# Fitting a helical minibinder to an endonuclease

This endonuclease site poses a mixed chemical problem: hydrophobic side chains lie among lysines, an arginine and exposed backbone groups. A binder must cover the greasy patches without stranding their polar neighbours. Every structure and outcome here is computed, and none comes from a binding measurement.

Target sequence: MNSKSSTRKRALKAGYRSGLEEQTAKDLKKREVPFSYEERKIKWLDSKIRTYTPDFELPNGVIIETKGRFVAADRRKHLEIKKQFGDKYDIRFVFTNSKAKLYKGAKSSYADWCNKHGFLYADKTIPEEWLNE

Starting binder, 77 residues: QSLRDQMEQAEILLRVAKQEKVSLKADLASLQARLAALGGNSPRLKRQIRDTKAQIRNIKRIIRQIKRMMADVARRQ

This is the structural model for those sequences.
Amino acid sequence: MNSKSSTRKRALKAGYRSGLEEQTAKDLKKREVPFSYEERKIKWLDSKIRTYTPDFELPNGVIIETKGRFVAADRRKHLEIKKQFGDKYDIRFVFTNSKAKLYKGAKSSYADWCNKHGFLYADKTIPEEWLNE
Amino acid sequence: QSLRDQMEQAEILLRVAKQEKVSLKADLASLQARLAALGGNSPRLKRQIRDTKAQIRNIKRIIRQIKRMMADVARRQ
């Protein structure tokens, strides 16, 4: 059985773009934490004004970005957004696997990248302490 | 998102864009000084000056766009 295709189809039917997004939303609902999904629009400067739509925003203002794959374009985008808006927006990552390597053959992982650049991250679920901040 | 939040976002963008403009103008002045020191004969520096001027025009356009966004938000408040 192709669980990845089945998982994605369920997520789309529920109004999410990935299994990880659906899982995160389900976890927040189970924990009785209200949230917004794709409602925040962050306009940022990259040779023109661009818009970034984070996955979730928690009631305490913490923004959650879920990532299965964290490619170079994503990393460059988030570095620039943090440079321009890091004092206003607190963007944190929830990875499928933060020990995944930045690219094939790399020695550094997503976790290493986050630690280097000052991003908070977690695997699979939102840490309880983030909800209580 | 609230109109107050939209205005705060636009104010940050304006500050970022204005700082970018300042940096670009400093770069242009430095490139022009370097070209003058070489007697005006550097195709590479001439190209860099042209590109920097284009970037300054672009950031000025972006600043106008941000100011229009701020005016629109203010009208709705």

Helix 1 of the binder meets the target's Arg40 to Trp44 stretch and the helix bearing Gln84, Phe85 and Lys88. Helix 2 lies against target Lys43, Leu45, Ser47 and Ile49. Each variant is built on and compared with the best design so far, the current lead.

## The N-terminus and the two helix faces

Binder Gln1 to Asn scores level with the starting design and is not kept. Either amide residue in this terminal loop hydrogen bonds to the backbone of target Lys41. Binder Gln9 loses its packing on Ile42 and Lys43 at no evident cost.

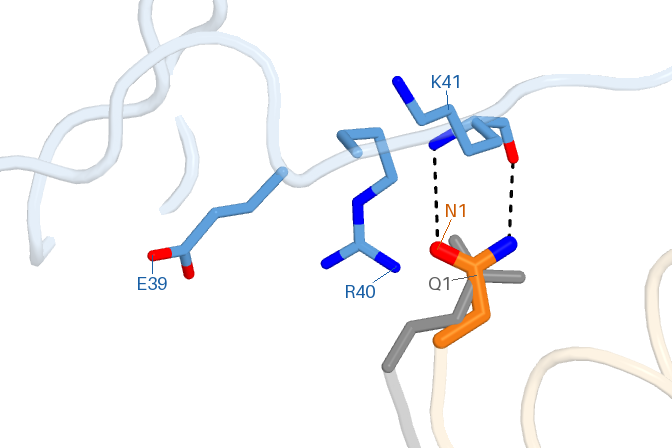
Gln1 to Asn near target Glu39, Arg40 and Lys41, with the old side chain gray, the new one orange and target residues blue. Each close-up shows one of several predicted models, with close polar atoms joined by dashes; the discussion ignores those that don't recur across predictions.

With binder Ile62 to Glu, in helix 2, predicted affinity is lower. Isoleucine packs against target Leu45, whereas the variant cannot be placed reliably. A carboxylate is probably a poor partner for this hydrophobic patch.

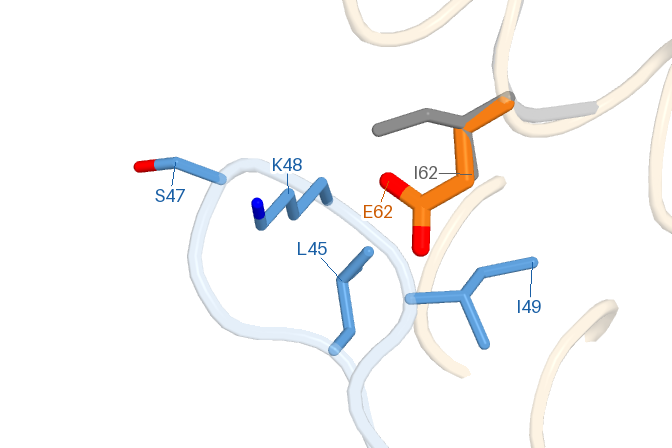
Ile62 to Glu, overlaid on the earlier design's pose, near target Leu45, Ser47, Lys48 and Ile49.

Binder Gln9 to Tyr, in helix 1, scores below the lead. Glutamine hydrogen bonds to the backbone of target Lys41 and Lys43 and rests against Ile42, Lys43 and Phe85. The tyrosine variant has no dependable binding geometry, perhaps because the ring is too bulky here.

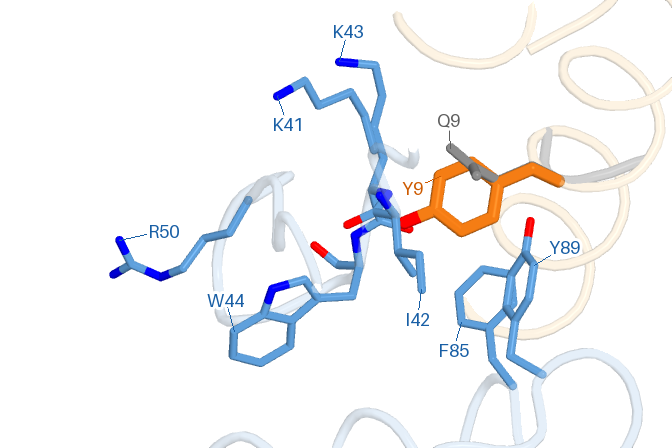
Gln9 to Tyr, overlaid on the earlier design's pose, near target Lys41 to Trp44, Phe85 and Tyr89.

Binder Gln9 to Asn scores above the lead and replaces it. The shorter amide gives up target Lys41 and Ile42 but keeps the Lys43 backbone bond and the packing on Lys43 and Phe85. Binder Leu13 trades Phe85 for Leu45 and Ile49, and Gln1 settles against Lys41. A smaller residue may let the helix seat more comfortably.

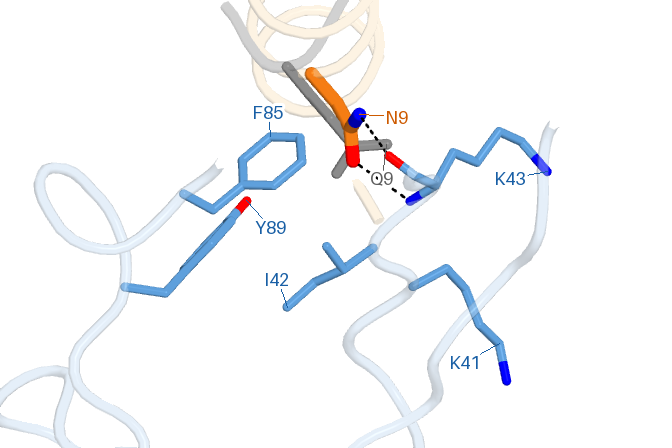
Gln9 to Asn near target Lys41, Ile42, Lys43, Phe85 and Tyr89.

## Along the strand from Lys43 to Ile49

For binder Ile66 to Leu, in helix 2, predicted affinity is lower. Leucine packs on target Ile49, which isoleucine only grazes, while binder Leu13 leaves Ile49 and regains Phe85. This exchange does not clearly explain the drop.

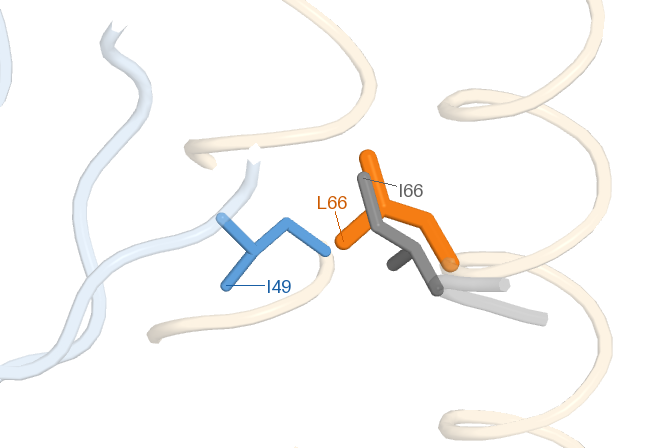
Ile66 to Leu beside target Ile49.

Binder Glu20 to Arg, in helix 1, scores far above the lead and is carried forward. Glutamate hardly reaches target Leu45. Arginine packs against it and hydrogen bonds to the backbone of Leu45 and Asp46, although binder Gln1 loses its packing on Lys41. The gain plausibly comes from a long side chain that covers a hydrophobic residue and ends in donors for backbone carbonyls, which glutamate cannot supply.

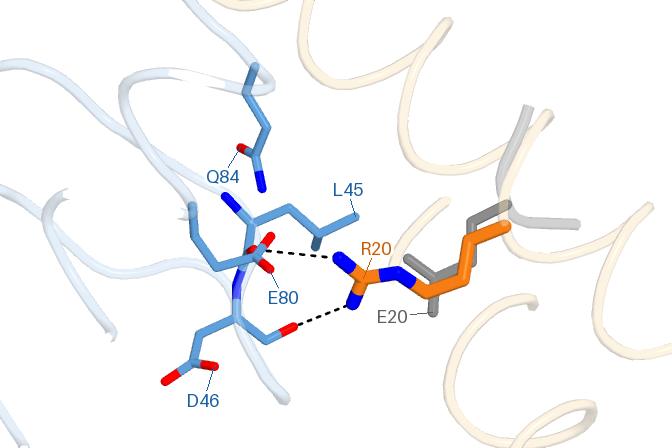
Glu20 to Arg near target Leu45, Asp46, Glu80 and Gln84.

Predicted affinity is higher with binder Ala10 to Leu, which joins the lead. Alanine at this helix 1 position has no consistent target contact, and leucine merely brushes Lys43. Binder Gln1 packs on Lys41 again, but these small changes leave the gain largely unexplained.

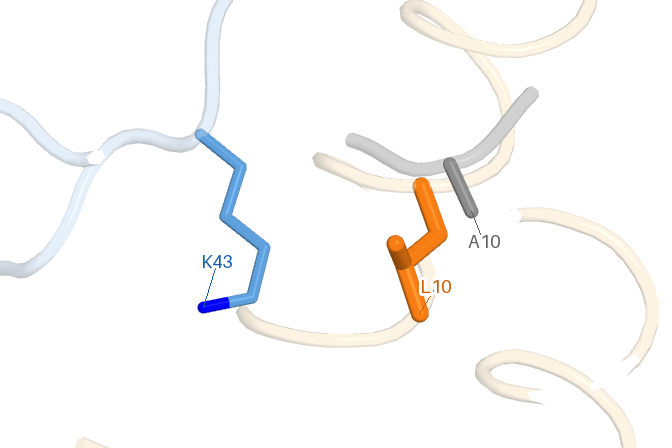
Ala10 to Leu beside target Lys43.

## Helix 1 and the N-terminal loop

Binder Val16 to Ile scores about the same as the lead and is set aside. Valine packs on target Leu45 and Gln84, isoleucine only on Gln84. Binder Asn9 swaps Lys43 for hydrogen bonds to Lys88 and Tyr89, Asp5 gains a salt bridge to Lys88, and Gln1 loses its Lys41 packing. The gains and losses seem to balance.

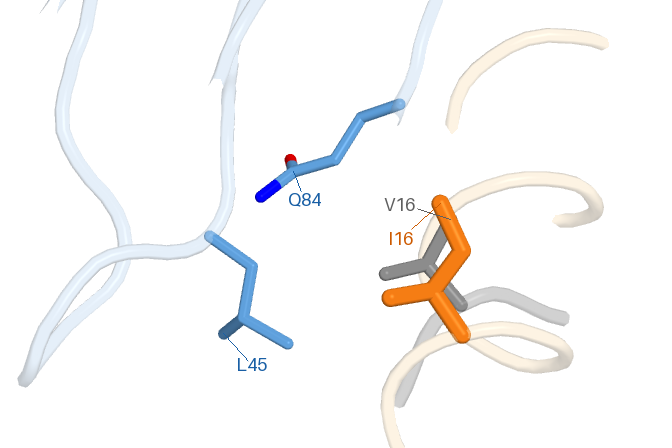
Val16 to Ile near target Leu45 and Gln84.

On the current lead, binder Gln1 to Asn leaves predicted affinity essentially unchanged, so Gln1 stays. Asparagine retains the bond to the target Lys41 backbone but not the packing on that residue. Binder Asn9 and Asp5 shift partners as in the preceding variant, and Leu13 loses Ile49. The extra reach of glutamine appears dispensable.

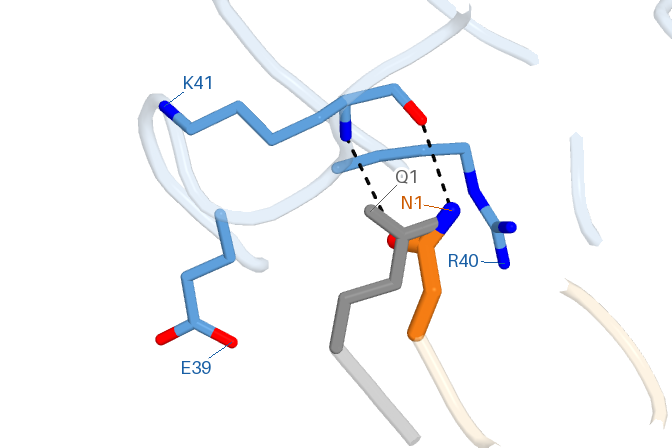
Gln1 to Asn near target Glu39, Arg40 and Lys41.

Binder Glu8 to Asp scores on a par with the lead and is not adopted. Glutamate forms a salt bridge with target Lys88, which the shorter aspartate scarcely touches. That particular bridge seems to contribute little, though the negative charge itself remains.

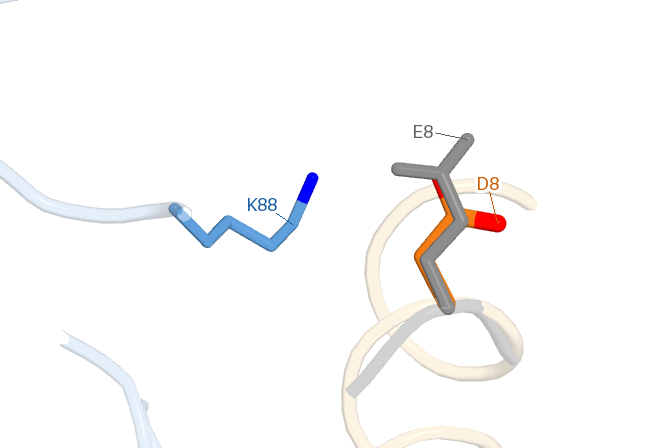
Glu8 to Asp beside target Lys88.

## Around Ile49, Trp44 and Ser47

Binder Ile66 to Leu, now alongside Arg20 and Leu10, scores above the lead and is kept. This time both isomers pack on target Ile49. Binder Asp5 gains a salt bridge to Lys88, Asn9 leaves Lys43 to hydrogen bond with Lys88, Gln1 packs on Arg40, and Ile12 loses Lys88. Similar shifts accompany neutral variants, so they are no sure explanation. Since the same substitution scores lower on the earlier lead, its value apparently depends on the surrounding sequence.

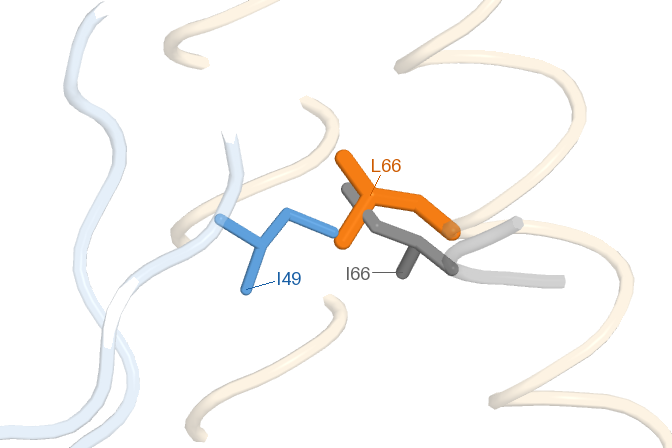
Ile66 to Leu beside target Ile49.

With binder Leu13 to Ile, predicted affinity is lower. Leucine, on helix 1, lies against target Lys43, Trp44 and Phe85. Isoleucine keeps these and adds Leu45, while binder Gln1 loses Arg40. The contacts do not account for the decline, but branching close to the backbone may suit the helix or this surface less well.

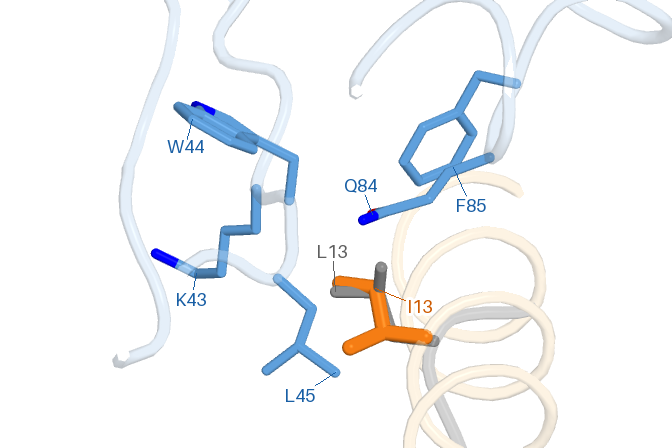
Leu13 to Ile near target Lys43, Trp44, Leu45, Gln84 and Phe85.

Binder Asn58 to Tyr, in helix 2, scores far below the lead. Both residues hydrogen bond to the backbone of target Ser47, and the only contact lost is binder Gln1 against Arg40. That hardly explains so large a fall; the ring may be awkward to accommodate beside this loop.

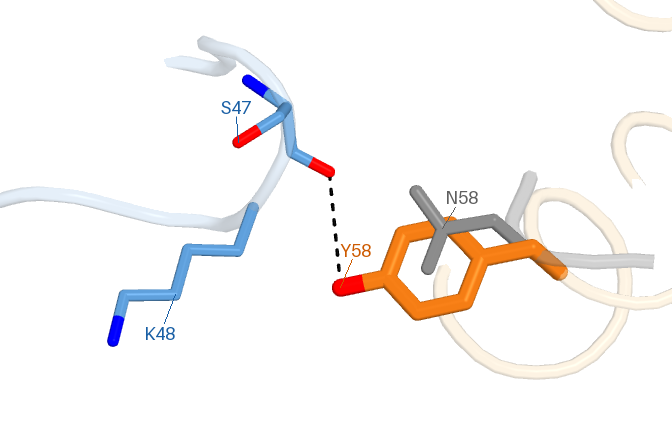
Asn58 to Tyr near target Ser47 and Lys48.

## The basic patch at Arg40 and Lys88

Binder Asp5 to Ser scores below the lead. Aspartate, early in helix 1, forms salt bridges with target Arg40 and Lys88, whereas serine only skims these residues and Tyr89. A neutral hydroxyl is probably no substitute for a charge between basic side chains.

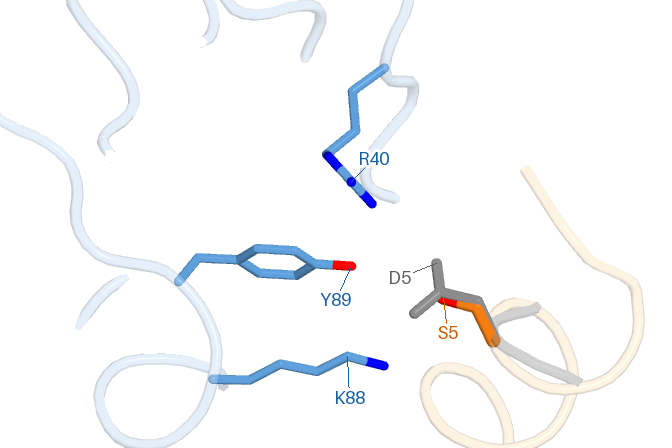
Asp5 to Ser near target Arg40, Lys88 and Tyr89.

Predicted affinity holds steady with binder Asn9 to Asp, and the lead keeps Asn9. Both pack on target Phe85 and Tyr89 and hydrogen bond to Tyr89. The hydrogen bond to Lys88 becomes a salt bridge, while binder Gln1 loses its packing on Arg40 and Lys41. A short polar side chain seems sufficient, charged or not.

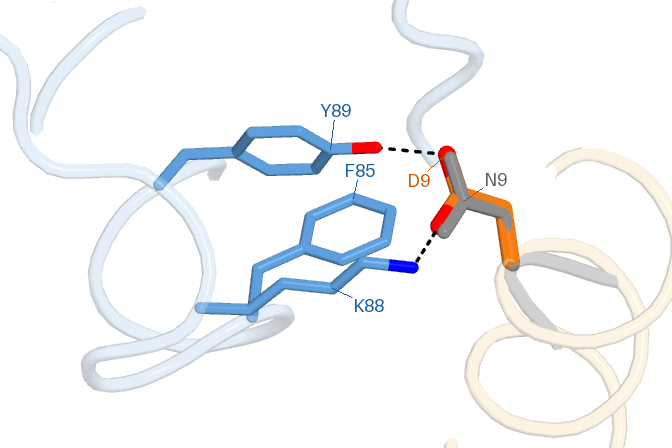
Asn9 to Asp near target Phe85, Lys88 and Tyr89.

For binder Asp5 to Leu, predicted affinity is lower. Both salt bridges disappear, and leucine makes only glancing contact with target Arg40. Binder Asn9 returns from Phe85 and Lys88 to Lys43, Ile12 regains Lys88, and Gln1 loses Arg40. As with serine, the missing negative charge is the likely cause.

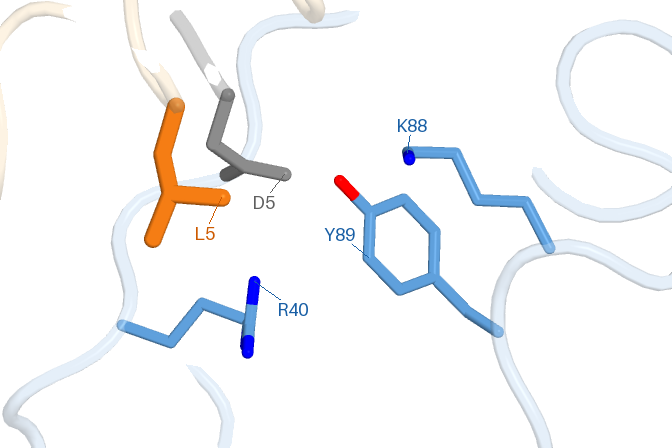
Asp5 to Leu near target Arg40, Lys88 and Tyr89.

## What the target wants from a binder

The best design combines Gln9 to Asn, Ala10 to Leu, Glu20 to Arg and Ile66 to Leu. It scores far above the starting binder, and its interface is predicted with confidence.

Final binder: QSLRDQMENLEILLRVAKQRKVSLKADLASLQARLAALGGNSPRLKRQIRDTKAQIRNIKRIIRQLKRMMADVARRQ

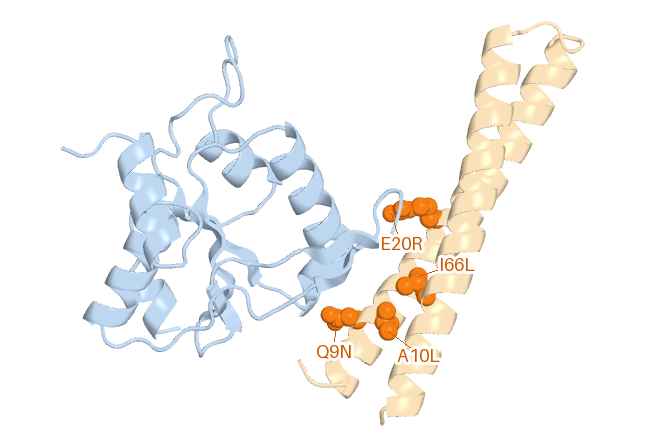
The final complex, with the target pale blue, the binder pale orange and side chains that differ from the start as orange spheres.

The predictions favor a hydrophobic centre with well-placed polar residues around it. In that centre, binder Leu13 covers target Lys43, Trp44 and Phe85, flanked by Ile12 on Phe85 and Val16 on Leu45 and Gln84. From helix 2, Ile62 covers target Leu45 and Ile49, Gln65 and Leu66 add packing on Ile49, and Met69 rests on Lys43. Leucine is favored at binder position 10 for unclear reasons, and at 66 only in the later sequence.

Around the edge, the predictions favor arginine at binder position 20, which reaches target Leu45 and the Asp46 backbone and gives the largest single gain. They also favor aspartate at 5 between target Arg40 and Lys88, asparagine or aspartate at 9 beside Phe85 and Tyr89, and asparagine at 58 against the Ser47 backbone. Binder positions 1, 8 and 16 tolerate the conservative substitutions tried.

The changes predicted to weaken binding are tyrosine at binder position 9 or especially 58, glutamate at 62, isoleucine at 13, and loss of the acid at 5.